A tryptophan sits on a strand of the copper resistance protein CopC from Mycolicibacterium, in a surface it shares with histidines, isoleucines and glutamates. That surface is our target, and the binder is a nanobody. All structures and binding outcomes here come from computation, not measurement.

Target sequence: MKPLRWMTAATVMTATAVLTPAIASAHDWVVATTPAENSTGPSPTQVSITYNEAVKNPEIWVIGPDHAEWTTGELKGSGASYSVALRPALIPGEYIVHWHNTSADGDEVHSQWSFTVG

Starting nanobody: QVQLQESGGGLVQPGGSLRLSCIASGRTSSLKLMGWFRQVPGKERTFVSGIVLITDYTYYVNSVKGRFTISRDRAKNTVYLQMNSLKPEDTAVYYCAATKLRDEDKYWGQGTQVTVSS

Predicted starting complex, target first:
């Protein structure tokens, strides 16, 4: 297990890069996430992402193992870093964080990451 | 507002196939997810399959994986559920659902009956 998340050493640490996704991912766009990509851990109160550049029109939403949305409240942040709160009492299982933004060049960019509540 | 119209239900023998369609109309530009729920008399609606509209990421309940395929046609604002290898236990009213993720507003169609019987 890696002691630190990839780019933000001050942030809670993350899963190893040894894992290769079966589907192509948007790794070049994302510097850091919390919870860490592919991690298993206690129930977080929010999710966060830091992109490789300032972005426009960011959106984040989280779908849980029950196939319901767990995101609540307003997206917070600016520039390259954003977070959004989660409803309390997360059930155990896999959560998929979906995100979308417009890059500085005007391109629509989207992908997802997952974490597990044990 | 958003209106959803399902079609494609019917009576089919076990092992048969049906394709459900759901056309979304009205103020559809902010929809984030669309999908299908089903309801057996006397029970709550249960999730079947969903698709994230911007990314085409798909979700399935375990009992339909490998048999059902969700897809969409962006130009027609239509989501499809291809239902293969149908079983009597798939008998239900199938509802199209859509959501903007904010406020947890879900829009529902009127439902289409699927009956699997010899």
């Amino acid at each position: 297990m890696k002691p630190l998340r990839w780019m933000t050493a001050a942030t809670v640490m993350t899963a190893t890069a040894v894992l290769t996704p079966a589907i192509a991912s948007a790794h070049d766009w994302v510097v850091a996430t919390t919870p860490a990509e592919n991690s298993t851990g206690p129930s977080p109160t929010q999710v966060s992402i830091t992109y490789n550049e300032a972005v426009k029109n960011p959106e984040i939403w989280v779908i849980g193992p029950d196939h319901a949305e767990w995101t609540t409240g307003e997206l917070k942040g600016s520039g390259a870093s954003y977070s959004v709160a989660l409803r309390p009492a997360l059930i155990p299982g896999e959560y998929i964080v979906h995100w979308h933004n417009t890059s500085a060049d005007g391109d629509e960019v989207h992908s997802q990451w997952s974490f597990t509540v044990g | 507002q958003v209106q959803l119209q399902e079609s494609g239900g019917g009576l089919v023998q076990p092992g048969g196939s049906l394709r459900l369609s759901c056309i979304a109309s009205g103020r559809t530009s902010s929809l984030k997810l669309m999908g299908w729920f089903r309801q057996v008399p006397g029970k709550e609606r249960t999730f079947v399959s969903g698709i994230v509209l911007i990314t085409d990421y798909t979700y399935y309940v375990n009992s339909v994986k490998g048999r059902f395929t969700i897809s969409r046609d962006r130009a027609k604002n239509t989501v499809y559920l291809q239902m293969n290898s149908l079983k009597p236990e798939d008998t239900a009213v199938y509802y199209c659902a859509a959501t903007k993720l904010r406020d947890e507003d879900k829009y529902w169609g009127q439902g289409t009956q699927v009956t699997v019987s010899s």

Residues are numbered sequentially along each chain, not by an antibody scheme. At the start, the binder's CDR2 lies across the target's strands, its CDR1 and CDR3 reach the area around the tryptophan, Trp61, and its framework Phe47 rests on target His67. Each round mutates the current lead, initially this design, and is compared with it.

Round 1 makes Y57R in CDR2, where the tyrosine packs against target Ile96, His98 and Gln112. Predicted binding is greatly reduced, and no reliable pose emerges. A flexible, charged chain is probably a poor substitute for a flat ring on this largely uncharged patch.

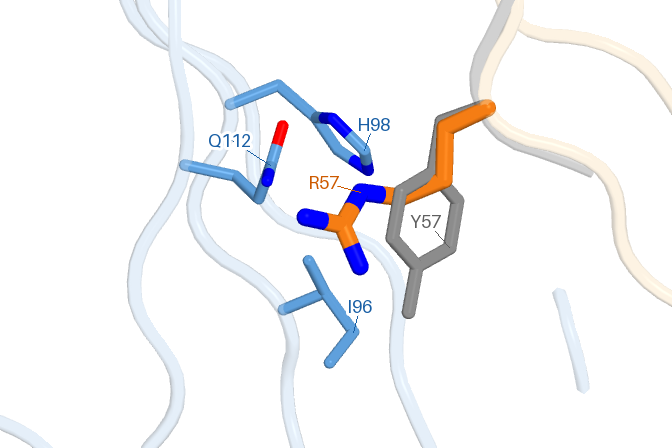
Y57R on the earlier pose beside target Ile96, His98 and Gln112, with the old side chain gray, the new one orange and target residues blue. Throughout, dashed lines are the polar contacts of just the one model drawn; the text goes by what most predictions agree on, which may be fewer bonds.

Round 2 combines I54P/T55M, also in CDR2. Ile54 contacts target Trp61 and His100, and Thr55 contacts target His110. The pair sharply reduces predicted binding and leaves the placement uncertain. Proline may distort the loop or methionine may crowd it, but their effects cannot be separated.

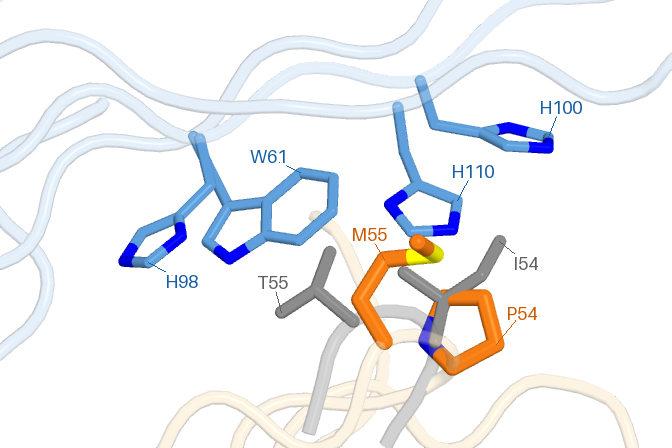
I54P/T55M on the earlier pose, with target Trp61, His98, His100 and His110.

Round 3, Y57D, puts an acid in place of the ring lying on target Ile96, His98 and Gln112. Predicted binding is greatly reduced, again without a dependable pose. Since both charges fare badly, the likely problem is the missing ring, along with the cost of burying any charge here.

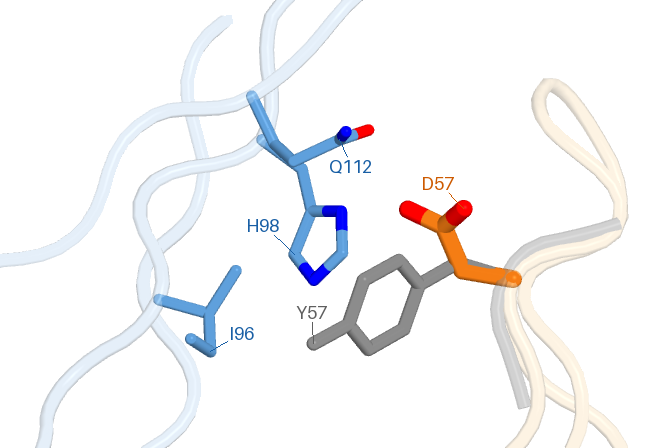
Y57D on the earlier pose, with target Ile96, His98 and Gln112.

Round 4 makes K32R in CDR1, where the lysine forms a salt bridge with target Glu59. Predicted binding is improved, and this becomes the current lead. Arginine keeps the bridge, while the pose shifts and binder Ile54 leaves target Trp61. The contacts alone do not explain the gain.

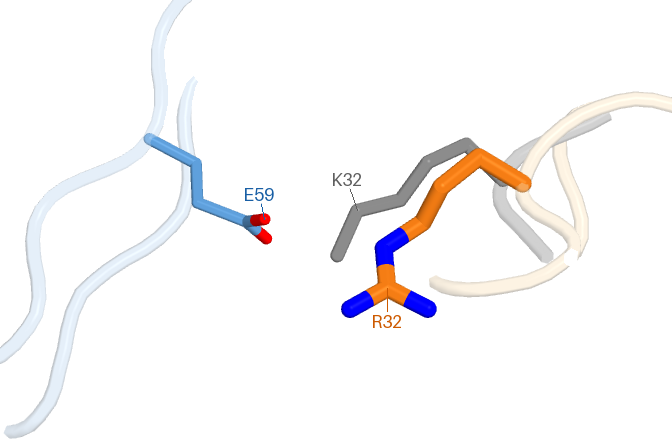
K32R beside target Glu59.

Round 5 tries I54A/Y57R. In the current lead, Ile54 touches target His100, and Tyr57 touches target His98 and Gln112. There is a large reduction in predicted binding, with no settled pose. Y57R alone did similar damage earlier, so we learn little about the alanine.

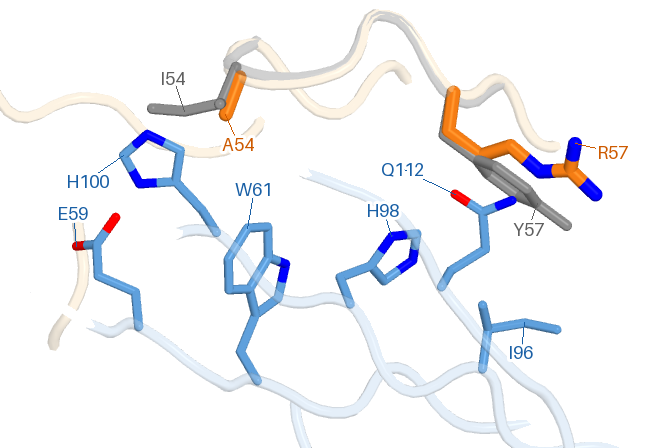
I54A/Y57R on the earlier pose, with target Trp61, Ile96, His98, His100 and Gln112.

Round 6 moves to CDR3 with L101E/R102Y. Leu101 packs against target Trp61 and Glu69. Arg102 hydrogen-bonds to the target backbone at Ile60 and Gly73, lies against Thr71 and Thr72, and holds Glu69 by a salt bridge and a backbone hydrogen bond. Predicted binding is reduced. Glu101 only grazes Glu69, and Tyr102 retains just the backbone bond to Glu69 and the packing on Thr71. In the shifted pose, binder Arg32 trades Glu59 for Glu69, and both it and Ile54 meet Trp61. Adding an acid near target glutamates and dismantling the arginine's network could each contribute.

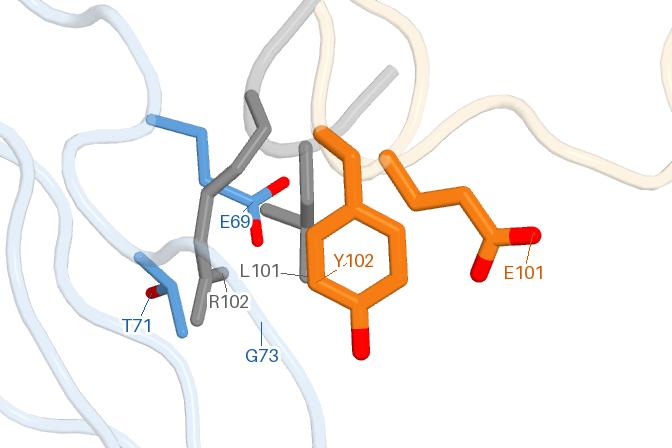
L101E/R102Y with the old binder laid onto the new pose, beside target Glu69, Thr71 and Gly73.

Round 7 tests T55N, changing the threonine that rests on target His110. Predicted binding is strongly reduced. Asparagine still touches His110, and the shifted binder even adds contacts, Ile54 with target Trp61 and a salt bridge from Glu104 to target Arg87. These do not account for the loss, though the larger amide may fit the loop poorly.

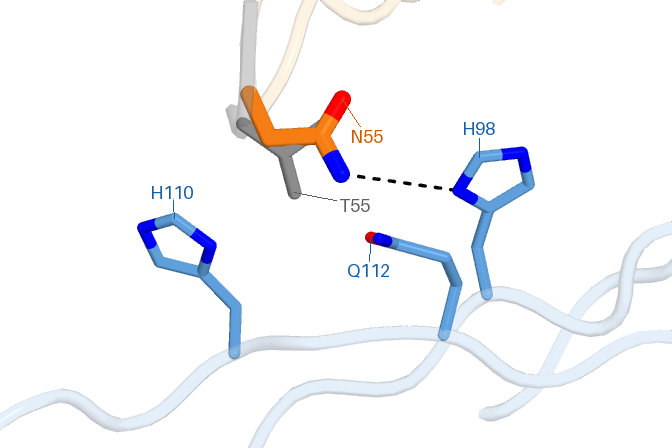
T55N with target His98, His110 and Gln112.

Round 8, Y57S, shrinks the side chain that covers target His98 and Gln112. The result is much reduced predicted binding. Serine makes no lasting contact, and as the binder moves, its Val52 loses target Trp61 and its Tyr59 loses target Ile63 and His67. New contacts, from binder Arg32 and Ile54 to Trp61 and from Phe37 to His67, do not compensate. Even a neutral replacement is costly, which suggests the ring itself matters.

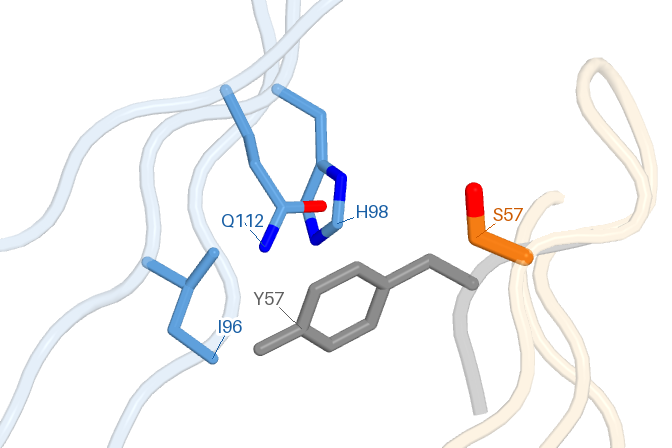
Y57S with target Ile96, His98 and Gln112.

Round 9 removes a hydroxyl with Y59F. This CDR2 tyrosine packs against target Ile63, His67, Ile96 and His98, and hydrogen-bonds to His98. Predicted binding is greatly reduced. Phenylalanine keeps the isoleucines but loses both histidines, although the shift brings binder Ile54 and Thr55 onto target Trp61 and Glu104 onto target Arg87. The hydroxyl probably fixes the ring's position through its bond to His98.

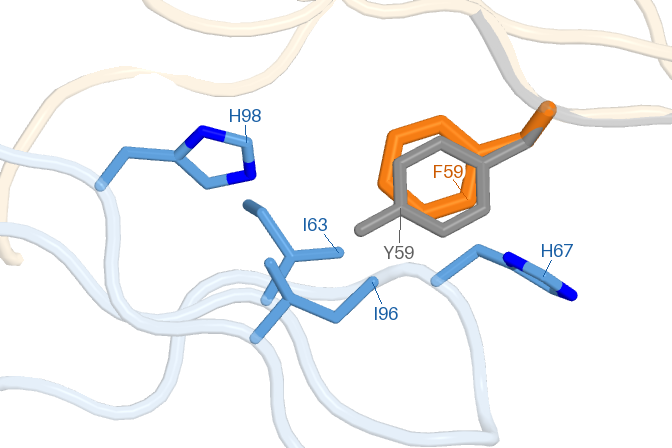
Y59F with the old binder laid onto the new pose, beside target Ile63, His67, Ile96 and His98.

Round 10 makes L33H in CDR1, where the leucine now leans on target Ile63. This heavily reduces predicted binding, and the complex cannot be modelled with confidence. A rigid, polar ring presumably suits the isoleucine less well than leucine's hydrocarbon does.

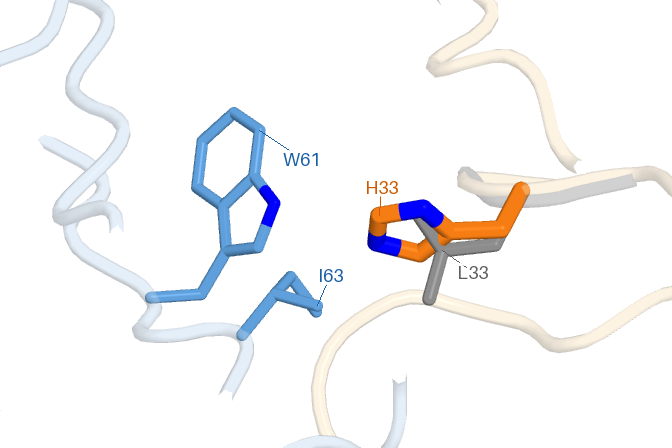
L33H on the earlier pose, with target Trp61 and Ile63.

Round 11 introduces aromatic rings with V52Y/L101F. Val52 in CDR2 and Leu101 in CDR3 both touch target Trp61, and the leucine also meets Glu69. Predicted binding is sharply reduced, with no convincing pose. Crowding around the tryptophan is plausible, but either ring could be responsible.

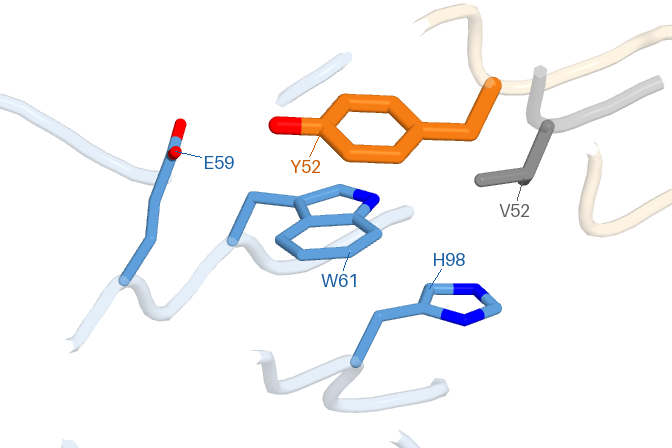
V52Y with target Glu59, Trp61 and His98.

Round 12, T55S, trims a methyl from the residue on target His110. Predicted binding is improved, and the serine joins Arg32 in the current lead. It keeps the His110 contact, which binder Ile54 now shares. Removing the methyl may let the loop settle closer while preserving the hydroxyl.

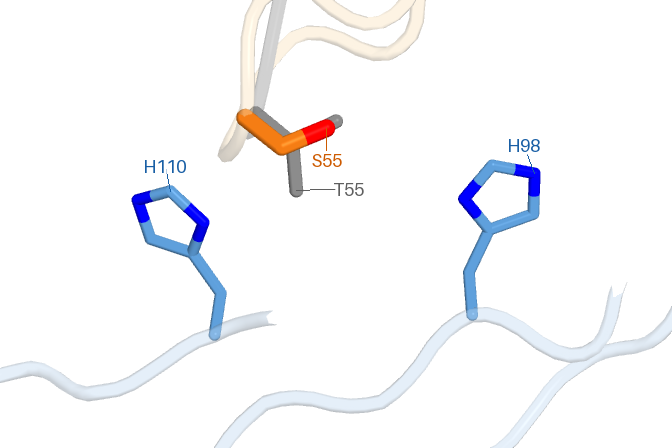
T55S with target His98 and His110.

Round 13 makes R32S, removing the binder's arginine that pairs with target Glu59. Predicted binding is essentially unchanged, so the lead stays. Serine merely brushes target Trp61 and Glu69. The binder shifts, gaining contacts from Leu33 to Ile63, Tyr57 to Ile96 and Leu101 to Glu59, while losing Ile54's contact with His110 and Arg102's bridge to Glu69. The salt bridge at position 32 appears dispensable, perhaps because other packing makes up for it.

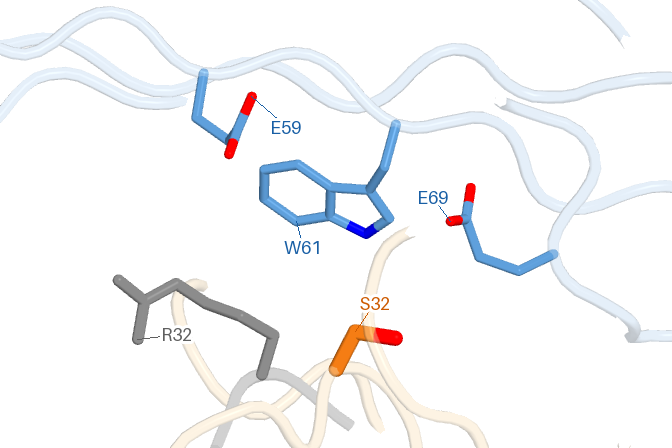
R32S with target Glu59, Trp61 and Glu69.

Round 14 tries S55P at the serine touching target His110. Predicted binding is reduced. Proline keeps that contact, but binder Ile54 comes away from target His100 and His110. Binder Arg32 moves from Glu59 to Trp61, and Leu33 gains Ile63 and His67. Proline's constrained backbone may pull its neighbour out of place.

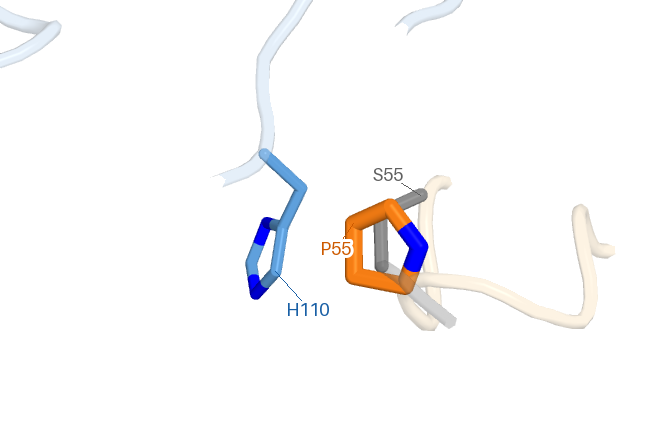
S55P beside target His110.

Round 15, S55I, places a branched hydrocarbon at the same His110 contact. Predicted binding is reduced by a wide margin, and no trustworthy pose is found. With serine ahead of threonine, and asparagine, proline and isoleucine all unfavorable, this position seems to want a small side chain with a hydroxyl.

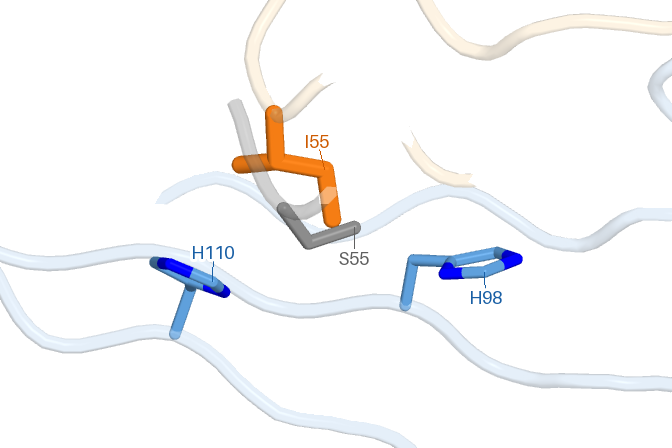
S55I on the earlier pose, with target His98 and His110.

Round 16 makes V52P, replacing the valine against target Trp61. Predicted binding stays about the same, and the valine is kept. Proline only skims target His98. In the shifted pose, binder Arg32 leaves Glu59 for Trp61, Leu33 gains Ile63 and Tyr57 gains Ile96, while Ile54 loses His110 and Arg102 loses its Glu69 bridge. A similarly compact residue seems tolerable, possibly because the arginine covers the tryptophan instead.

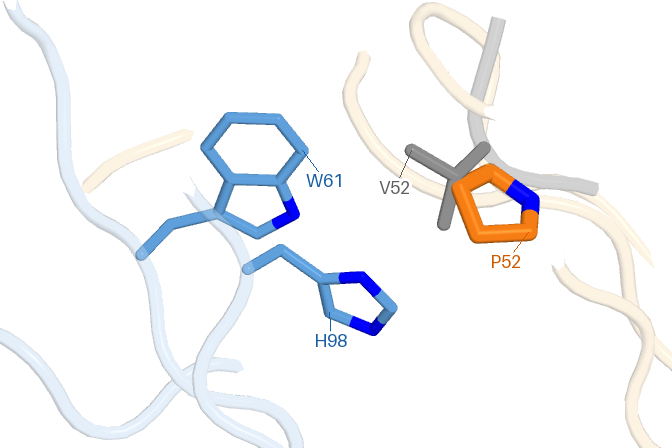
V52P with target Trp61 and His98.

Round 17 pairs E104P/K106R in CDR3, where neither original residue holds a steady target contact. Predicted binding is improved, and both mutations are carried forward. Pro104 packs against target Arg87, and Arg106 hydrogen-bonds to the backbone of target Asp66. The pose shifts, with binder Arg32 moving from Glu59 to Trp61, Leu33 gaining Ile63 and Val52 gaining His98. Binder Tyr59 loses its packing on His98 but keeps the hydrogen bond, and Arg102 gives up its Glu69 bridge. Extending the interface onto the target's loops may explain the gain, though neither mutation can be credited alone.

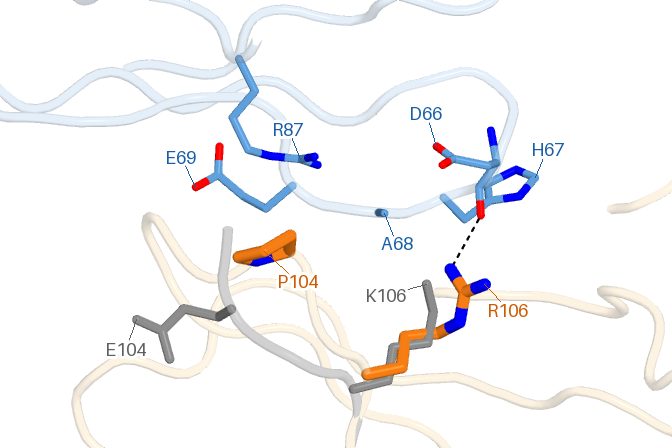
E104P/K106R with the old binder laid onto the new pose, beside target Asp66, His67, Ala68, Glu69 and Arg87.

The best design overall carries K32R/T55S/E104P/K106R, and its predicted binding is greatly improved over the start, with a confidently modelled interface.

Final nanobody: QVQLQESGGGLVQPGGSLRLSCIASGRTSSLRLMGWFRQVPGKERTFVSGIVLISDYTYYVNSVKGRFTISRDRAKNTVYLQMNSLKPEDTAVYYCAATKLRDPDRYWGQGTQVTVSS

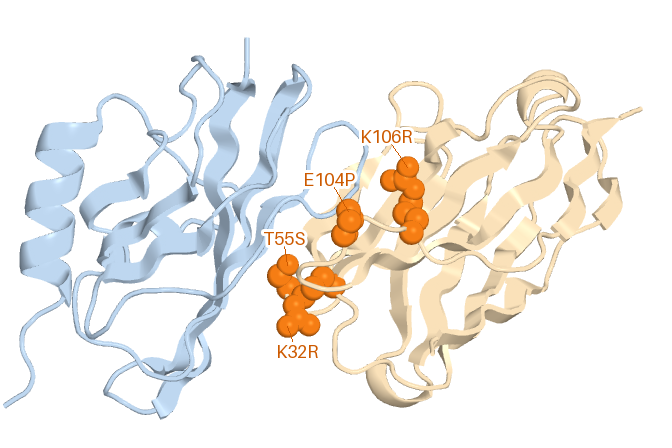
The whole final complex, with the target pale blue, the binder pale orange and side chains that differ from the start as orange spheres.

What does this target want? The predictions favor tyrosines at binder positions 57 and 59, the first laying its ring over target Ile96, His98 and Gln112, the second covering Ile63, His67 and Ile96 while hydrogen-bonding to His98. They favor leucine at 33 against Ile63 and serine at 55 against His110. Target Trp61 is surrounded by the binder's aliphatic Val52, Ile54 and Leu101 and by Arg32, although position 32 also accepts serine and 52 accepts proline.

In CDR3, the favored design keeps Arg102, which ends up bridging to target Glu59 and hydrogen-bonding to Ile60, Glu69, Thr71 and Gly73, and adds Pro104 and Arg106 together to reach Arg87 and Asp66. The predictions argue against charged or small residues at 57, losing the hydroxyl at 59, histidine at 33, and bulk or proline at 55. Aromatic rings at 52 and 101, and glutamate at 101 with tyrosine at 102, are disfavored as pairs.